Student: The target is dTTP/UTP pyrophosphatase from Bacteroidota: MKTILTNKKIILGSKSPRRQELLKGLDIDFEIRTKDVNEDFPAELPDNKVASFLAEKKATAFKEDLNQNELLITSDTTVLINNKVLNKPANKIEAISMLKMLSGNVHHVISGVCIMDHHKKVVFDDITEVHFKHLSDDEISHYIDKYQPFDKAGSYGVQEWIGYAAVYKLVGSFYTVMGLPVHKVYETLKNW

The starting nanobody, numbered sequentially along its chain, is: QVQLVETGGGLVQAGGSLRLSCAASGSISSIQSTGWFRQAPGKEREFVATISWDGDDTYYADSVKGRFTISRDNGKNMVYLQMHSLKPEDTAIYYCAADYISGVIPDDFYSYWGQGTQVTVSS

Computed backbone of the complex, before any changes:
Amino acid sequence: MKTILTNKKIILGSKSPRRQELLKGLDIDFEIRTKDVNEDFPAELPDNKVASFLAEKKATAFKEDLNQNELLITSDTTVLINNKVLNKPANKIEAISMLKMLSGNVHHVISGVCIMDHHKKVVFDDITEVHFKHLSDDEISHYIDKYQPFDKAGSYGVQEWIGYAAVYKLVGSFYTVMGLPVHKVYETLKNW
Amino acid sequence: QVQLVETGGGLVQAGGSLRLSCAASGSISSIQSTGWFRQAPGKEREFVATISWDGDDTYYADSVKGRFTISRDNGKNMVYLQMHSLKPEDTAIYYCAADYISGVIPDDFYSYWGQGTQVTVSS
């Protein structure tokens, strides 16, 4: 299937089980390799560039550890509503605030990707528009108490109960909301 | 907030050479890459070359490898495209673009663009 990549060892540079599952969905063999990278970015960076910037930052941290036949994939995901970036919530109060902001509203999820070998580094993103129906206070508390979404931008994962209960329309790829735009990753690998 | 101005275009015979310049001004400290793109009449704009502002990495479209060289000055405000062995198919408006991402990105992802300079290669 990926005949032009038969001589490359694909490395997924992510701790995310969701990204591992998504990349497996392309029927590609790959190895997981991780590095801790701080997620700071310049204050002047436009909000729609944050995911791409951080994906590239993560990839750059692997540069000296990457072997000649290796191809690295890194990614980062941001949630945008009303010109505001929703980061990971610090606590339950903040998670409730974020979910109330998303409830009954439309927001955007941007997943940025960096794909790199020793000769080439490409960066791209994908954006999905997400439509939430209204969520009651009890529904928000239920989700937070049961699923503990403190490691997720915007305080939710679309693959979890809240996606089943609240997401009634997507404009774009579902997989971008999960954290990896696999249709663009596939096309980039095919044309590498 | 960032302004890009291209110079150096013109008319040249096939096999000839031209050097394009891109002058950047304004708030350029966080810019990490400058690239060259070109658009021939009736065609989509296409990638030509990019250079990271730290000067470590350059990338070229296959159609220009070995003929074109991208470079920059030490002050981060000038980027050049040296073009050799020019062909009629290199005829296009050449645009300079700049962004916060250092790697190769889609053309519609670039934050800042110049107005373009015409390159015409006669046979």

Tutor: Every structure and every change in binding discussed here is a prediction, not a measurement.

Student: The first trial is Y59→W/Y100→R/Y110→F. In the binder's CDR3, Y100 rests on target L45 and P46, and Y110 grazes K49. Y59, in CDR2, brushes target H119, K120 and K121. Should I expect binding to stay intact, or change?

Tutor: Expect a large change for the worse, with no reliable complex predicted. Arginine may suit that nonpolar leucine and proline patch poorly, but three simultaneous replacements leave the cause open.

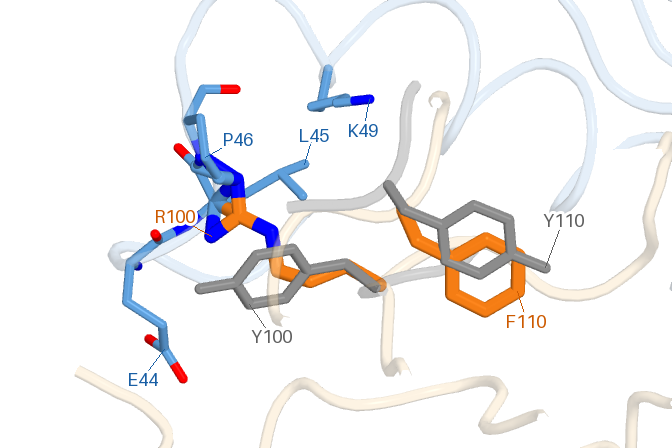
Y100→R and Y110→F near target E44, L45, P46 and K49, with old side chains gray, new ones orange and target residues blue. Each close-up shows one of several predicted models, with close polar atoms joined by dashes; the text follows the consensus of the predictions, so the two can differ.

Student: How does binding shift, if at all, with V104→Y/I105→V/F109→H in CDR3? V104 forms backbone hydrogen bonds with target K121 and V123, and I105 leans on V123. F109 lies against target K49, S52 and D125, its backbone bonding to K49.

Tutor: It shifts downward in the prediction. The backbone bonds survive, but V105 hardly reaches V123, and H109 loses the phenylalanine's packing. Reduced nonpolar contact is a plausible cause.

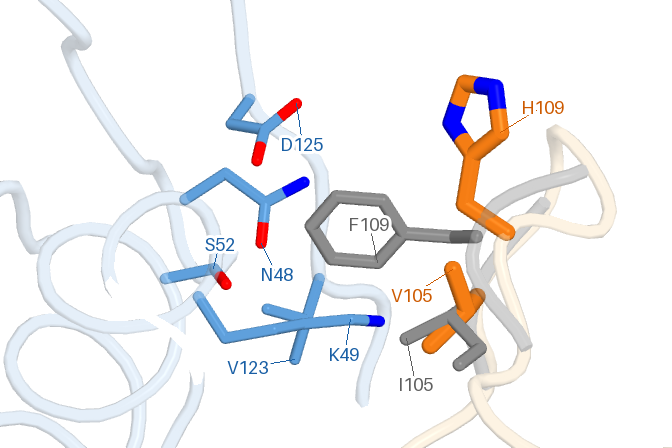
F109→H and I105→V beside target N48, K49, S52, V123 and D125.

Student: Take Y59→L/Y110→D/S111→G. Y59 skims target H119 to K121, while the two CDR3 residues only graze K49. True or false: this variant binds less tightly than the working design, which is still the starting sequence.

Tutor: True, it is predicted to bind far less tightly, with no dependable pose. Such light contacts don't explain that. These residues might help support the binder's own loops.

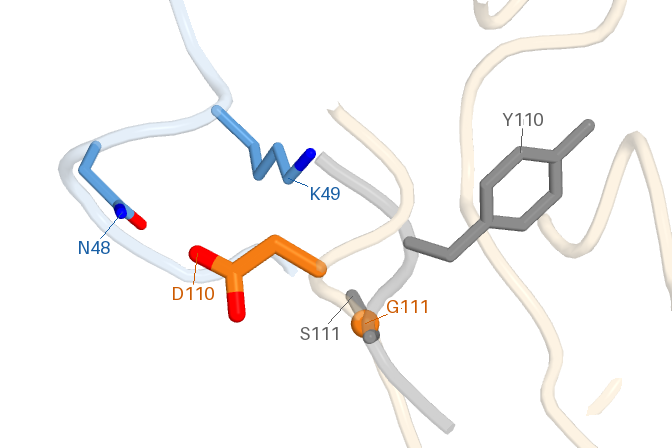
Y110→D and S111→G near target N48 and K49.

Student: What is your verdict on P106→Y: a help, a hindrance, or neither? This CDR3 proline makes only faint contact with target V123.

Tutor: A severe hindrance, as the prediction no longer settles on a pose. Proline restricts the backbone, so it may hold CDR3 in shape. Tyrosine could also be too bulky here.

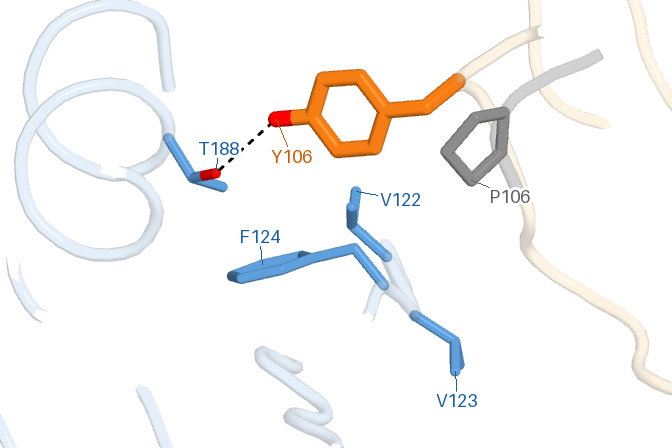
P106→Y beside target V122, V123, F124 and T188.

Student: Should I expect I101→Y/V104→L/F109→I to preserve binding or alter it? I101, in CDR3, nestles against target S52, F53 and V123. V104 pairs with the backbone of K121 and V123, and F109 contacts K49, S52 and D125.

Tutor: Predicted binding gets much worse, and no convincing complex forms. I101 sits where a target helix meets a strand, a space tyrosine may overfill, though either other replacement could be responsible.

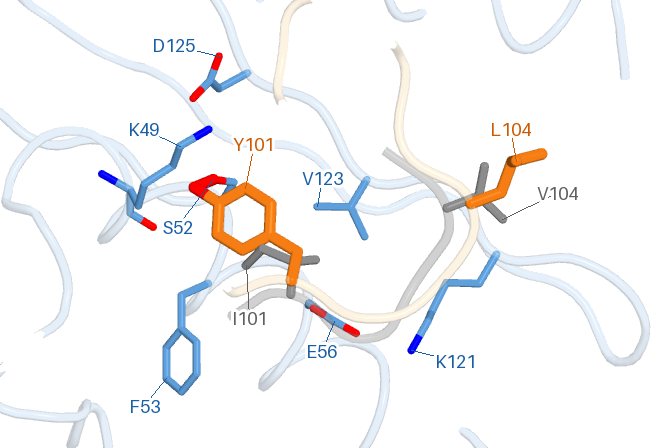
I101→Y and V104→L among target K49, S52, F53, E56, K121, V123 and D125.

Student: Can you tell me whether binding shifts with S30→R? This CDR1 serine touches E44 in a target loop and hydrogen bonds to it.

Tutor: Computed binding shifts downward. R30 gains a salt bridge with E44 and contact with P42, but binder S102 and G103 lose their backbone bonds to target E56, and binder D54 approaches that same negative charge. The long side chain may nudge the binder into a poorer overall fit.

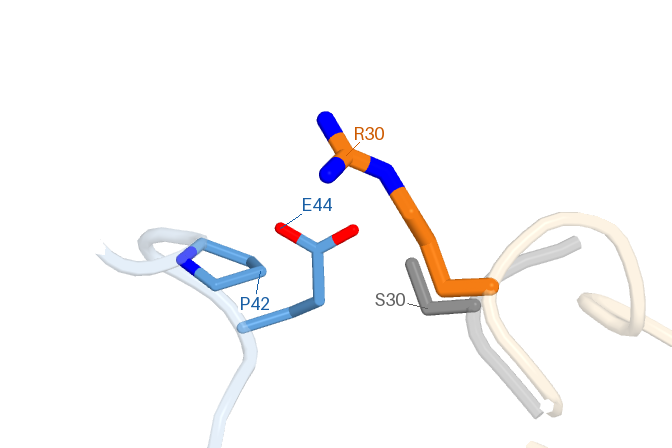
S30→R next to target P42 and E44.

Student: Y100→N replaces the ring lying on target L45 and P46. True or false: this binds less tightly than the working design.

Tutor: True, and by a wide predicted margin, with no trustworthy pose left. This replacement stands alone, so it shows that the tyrosine matters. A small polar amide probably cannot cover that patch as the ring does.

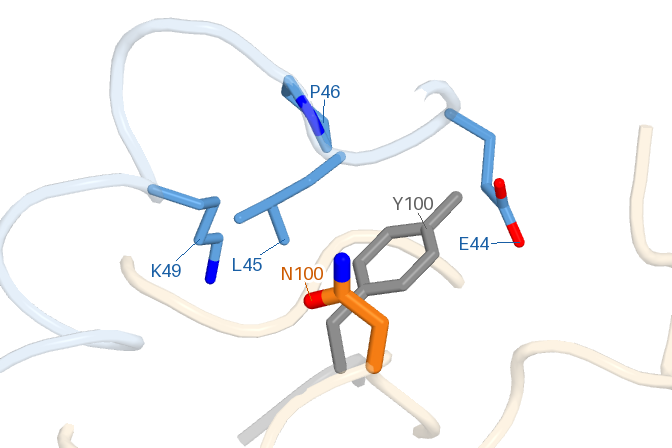
Y100→N, laid onto the working design's pose, near target E44, L45, P46 and K49.

Student: Is S102→Y a help, a hindrance, or neither? This CDR3 serine hydrogen bonds to target E56 and K121, and its backbone also bonds to E56.

Tutor: Neither, really: predicted binding is about the same, so the serine stays. Y102 only brushes E56, K121 and V123. The serine's bonds go, as does the one from binder G103 to E56, while binder I101 gains contact with E56. Those bonds appear dispensable, or the new packing may offset them.

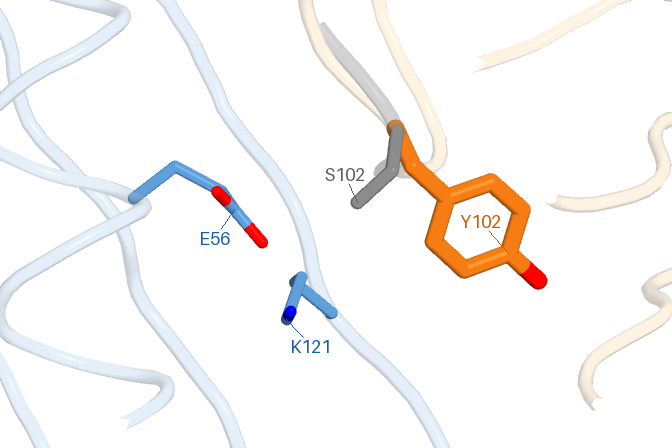
S102→Y beside target E56 and K121.

Student: And S102→R, replacing that same serine bonded to target E56 and K121? Should I expect binding to hold steady, or change?

Tutor: Expect a change for the better, and this becomes the working design. In the model, R102 lies against E56 and forms a salt bridge with it, although it also nears the positive K121. Binder D57 gains a salt bridge with K121 while moving close to E56, and binder Y59 settles onto K121. Since tyrosine brought no gain, charge pairing seems a likelier reason than size alone.

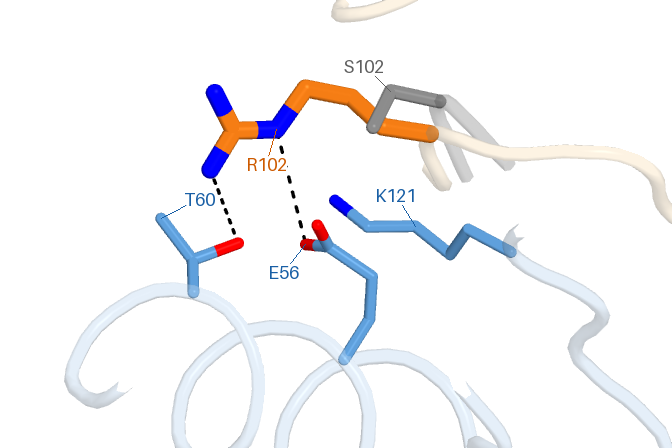
S102→R near target E56, T60 and K121.

Student: How does binding move, if at all, with D99→N/I101→E/V104→I? D99, in CDR3, forms a salt bridge with target K49. I101 now touches K49, S52, F53 and V123, and V104 keeps its backbone bonds to K121 and V123.

Tutor: It falls steeply in the prediction, which finds no reliable pose. Asparagine removes the charge facing K49, and glutamate puts a charge into a largely nonpolar spot. Either could be costly, and the trial can't judge I104 separately.

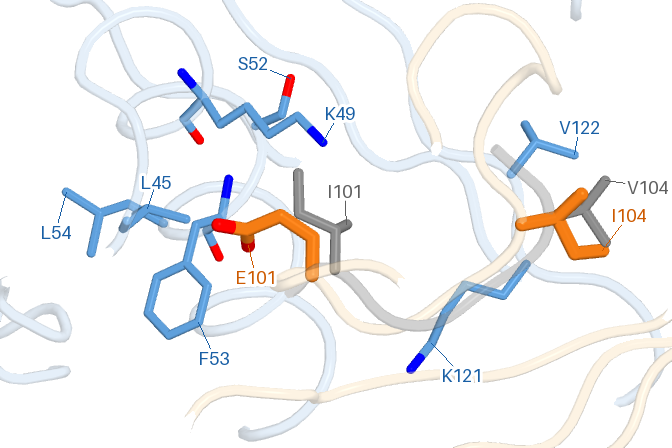
I101→E and V104→I, overlaid on the working design's pose, among target L45, K49, S52, F53, L54, K121 and V122.

Student: Consider Y100→Q/G103→T/F109→L. Y100 covers target E44, L45 and P46, and G103 grazes K121. F109 now rests on F124 and D125, still bonding to K49 through its backbone. True or false: this binds less tightly than the working design.

Tutor: True, far less tightly by prediction, without a credible pose. Glutamine at 100 resembles the asparagine that was harmful alone, so it is a natural suspect. Threonine might also strain a bend that glycine allows.

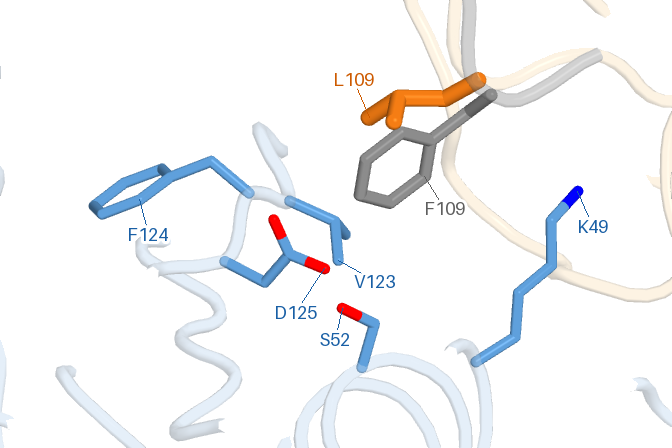
F109→L, placed on the working design's pose, near target K49, S52, V123, F124 and D125.

Student: What is your verdict on D99→T, at the aspartate paired with target K49: help, hindrance, or neither?

Tutor: A major hindrance, with no well-defined complex predicted. Threonine can hydrogen bond but cannot form a salt bridge. The negative charge probably anchors CDR3 to K49, which also fits the loss in the variant containing N99.

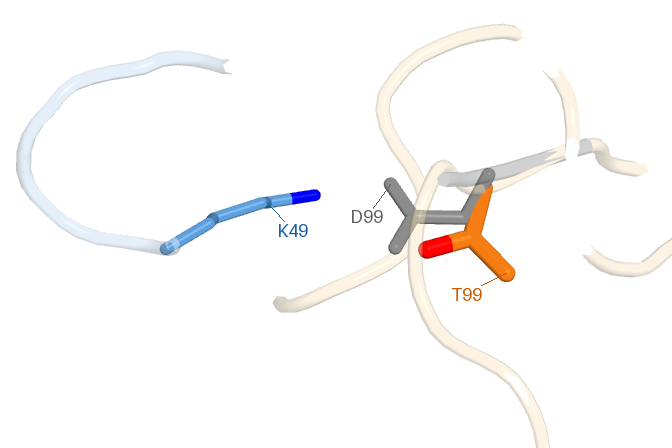
D99→T, laid onto the working design's pose, facing target K49.

Student: Would Y59→E/P106→L/S111→Q leave binding intact, or change it? Y59 now lies on target K120 and K121, P106 brushes V123, and S111 hydrogen bonds to K49.

Tutor: It is predicted to change greatly for the worse, leaving no dependable pose. Putting glutamate near two lysines isn't enough to carry this combination. Losing P106 was already damaging with tyrosine, though the blame here can't be divided.

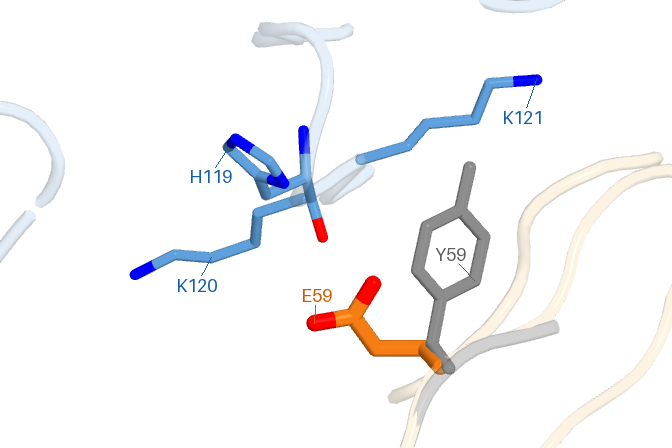
Y59→E, overlaid on the working design's pose, beside target H119, K120 and K121.

Student: Does binding shift with V104→I/F109→L/Y110→M? V104 bonds to the backbone of target K121 and V123. F109 touches F124 and D125 and has its backbone bond to K49, which Y110 only skims.

Tutor: Predicted binding shifts upward, and all three replacements enter the working design. I104 keeps the backbone bonds and adds packing against target K120 and V122. L109 keeps its bond and sits against K49 and F124, while M110 has no lasting target contact. Binder Y59, I101 and P106 gain contacts with H119, E56 and F124 respectively, although binder I105 leaves V123 and S111 loses its bond to K49.

A closer fit along the target strand may explain the gain, but no single replacement can take the credit. Both I104 and L109 appeared in earlier losing combinations, so a poor result doesn't condemn every replacement in it.

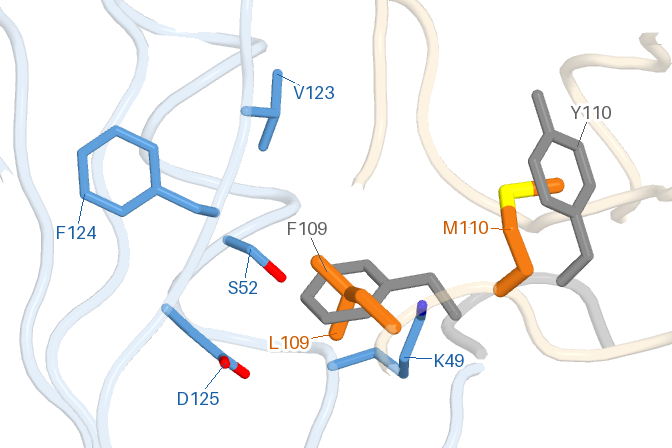
F109→L and Y110→M near target K49, S52, V123, F124 and D125.

Student: In Y100→N/G103→P/P106→K, the old residues rest on target L45 and P46, graze K121, and lie against F124, respectively. True or false: the variant binds less tightly than the working design.

Tutor: True, with a large predicted loss and no settled pose. N100 was harmful alone, and adding one proline while removing another could well reshape CDR3.

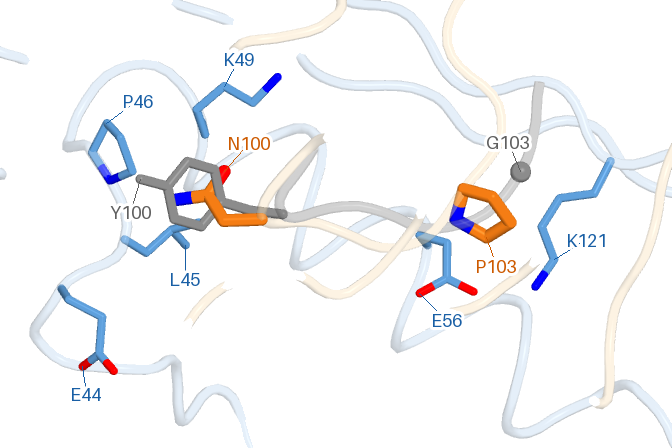
Y100→N and G103→P, placed on the working design's pose, near target E44, L45, P46, K49, E56 and K121.

Student: Is Y100→W/I101→A/I104→L a help, a hindrance, or neither? Y100 covers target L45 and P46, and I101 touches K49, S52, F53, E56 and V123. I104 lies on K120 and V122 while bonding to K121 and V123.

Tutor: A serious hindrance in the prediction, which gives no convincing complex. Alanine would remove much of I101's packing. Tryptophan and leucine may also fit poorly, but neither is tested alone.

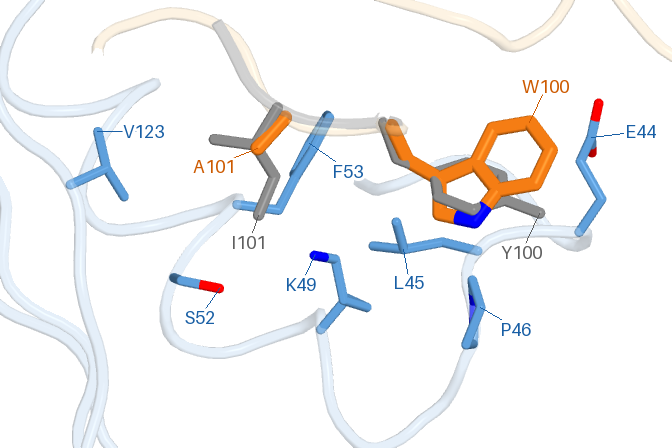
Y100→W and I101→A, laid onto the working design's pose, among target E44, L45, P46, K49, S52, F53 and V123.

Student: Should I expect I104→Y to keep binding intact, or change it? The isoleucine sits against target K120 and V122, with backbone bonds to K121 and V123.

Tutor: Expect a large change for the worse, with no reliable pose. Isoleucine and valine branch next to the backbone and favor a strand shape, which may suit this pairing. Y104 did keep those bonds in an earlier, also weaker, variant, so its cost seems to depend on its neighbors.

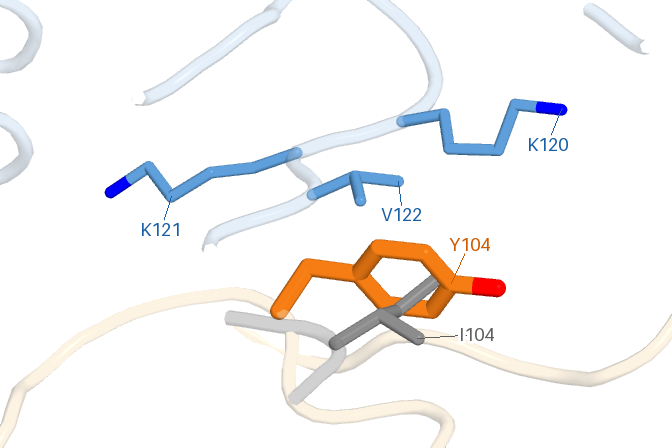
I104→Y beside target K120, K121 and V122.

Student: Which design is best overall?

Tutor: The one carrying S102→R/V104→I/F109→L/Y110→M, predicted to bind far better than the start and with a confidently modelled interface: QVQLVETGGGLVQAGGSLRLSCAASGSISSIQSTGWFRQAPGKEREFVATISWDGDDTYYADSVKGRFTISRDNGKNMVYLQMHSLKPEDTAIYYCAADYIRGIIPDDLMSYWGQGTQVTVSS

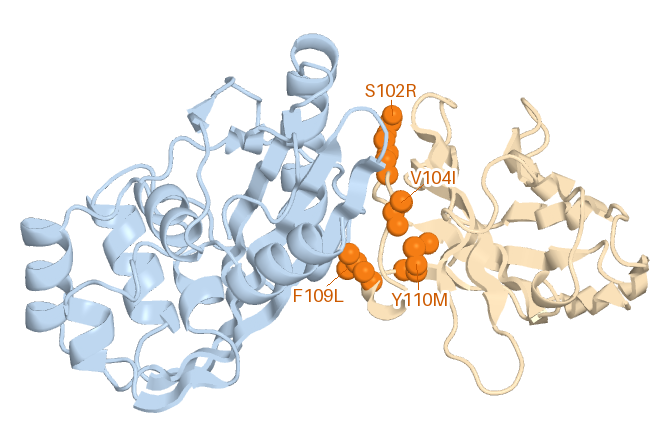
The whole final complex, with the target pale blue, the binder pale orange and side chains that differ from the start as orange spheres.

Student: What does this target want from a binder?

Tutor: The predictions favor a CDR3 spanning the target's K49 to E56 helix and its K120 to D125 strand. On the binder, they favor aspartate at 99 for target K49, tyrosine at 100 over L45 and P46, and isoleucine at 101 between helix and strand. Arginine does best at 102, against E56, though its salt bridge isn't evident in the final model.

They also favor a branched nonpolar residue at 104 pairing with the strand, and proline at 106 and leucine at 109 against target F124. Around the edges, binder S30 bonds to target E44, D57 pairs with K63 and K121, and Y59 covers H119 to K121. Support for 59, 101 and 109 comes only from contacts and combined replacements.

The predictions argue against removing the charge at 99, putting a small polar residue at 100, placing tyrosine at 104 or 106, or using arginine at 30, where a new salt bridge comes with losses elsewhere.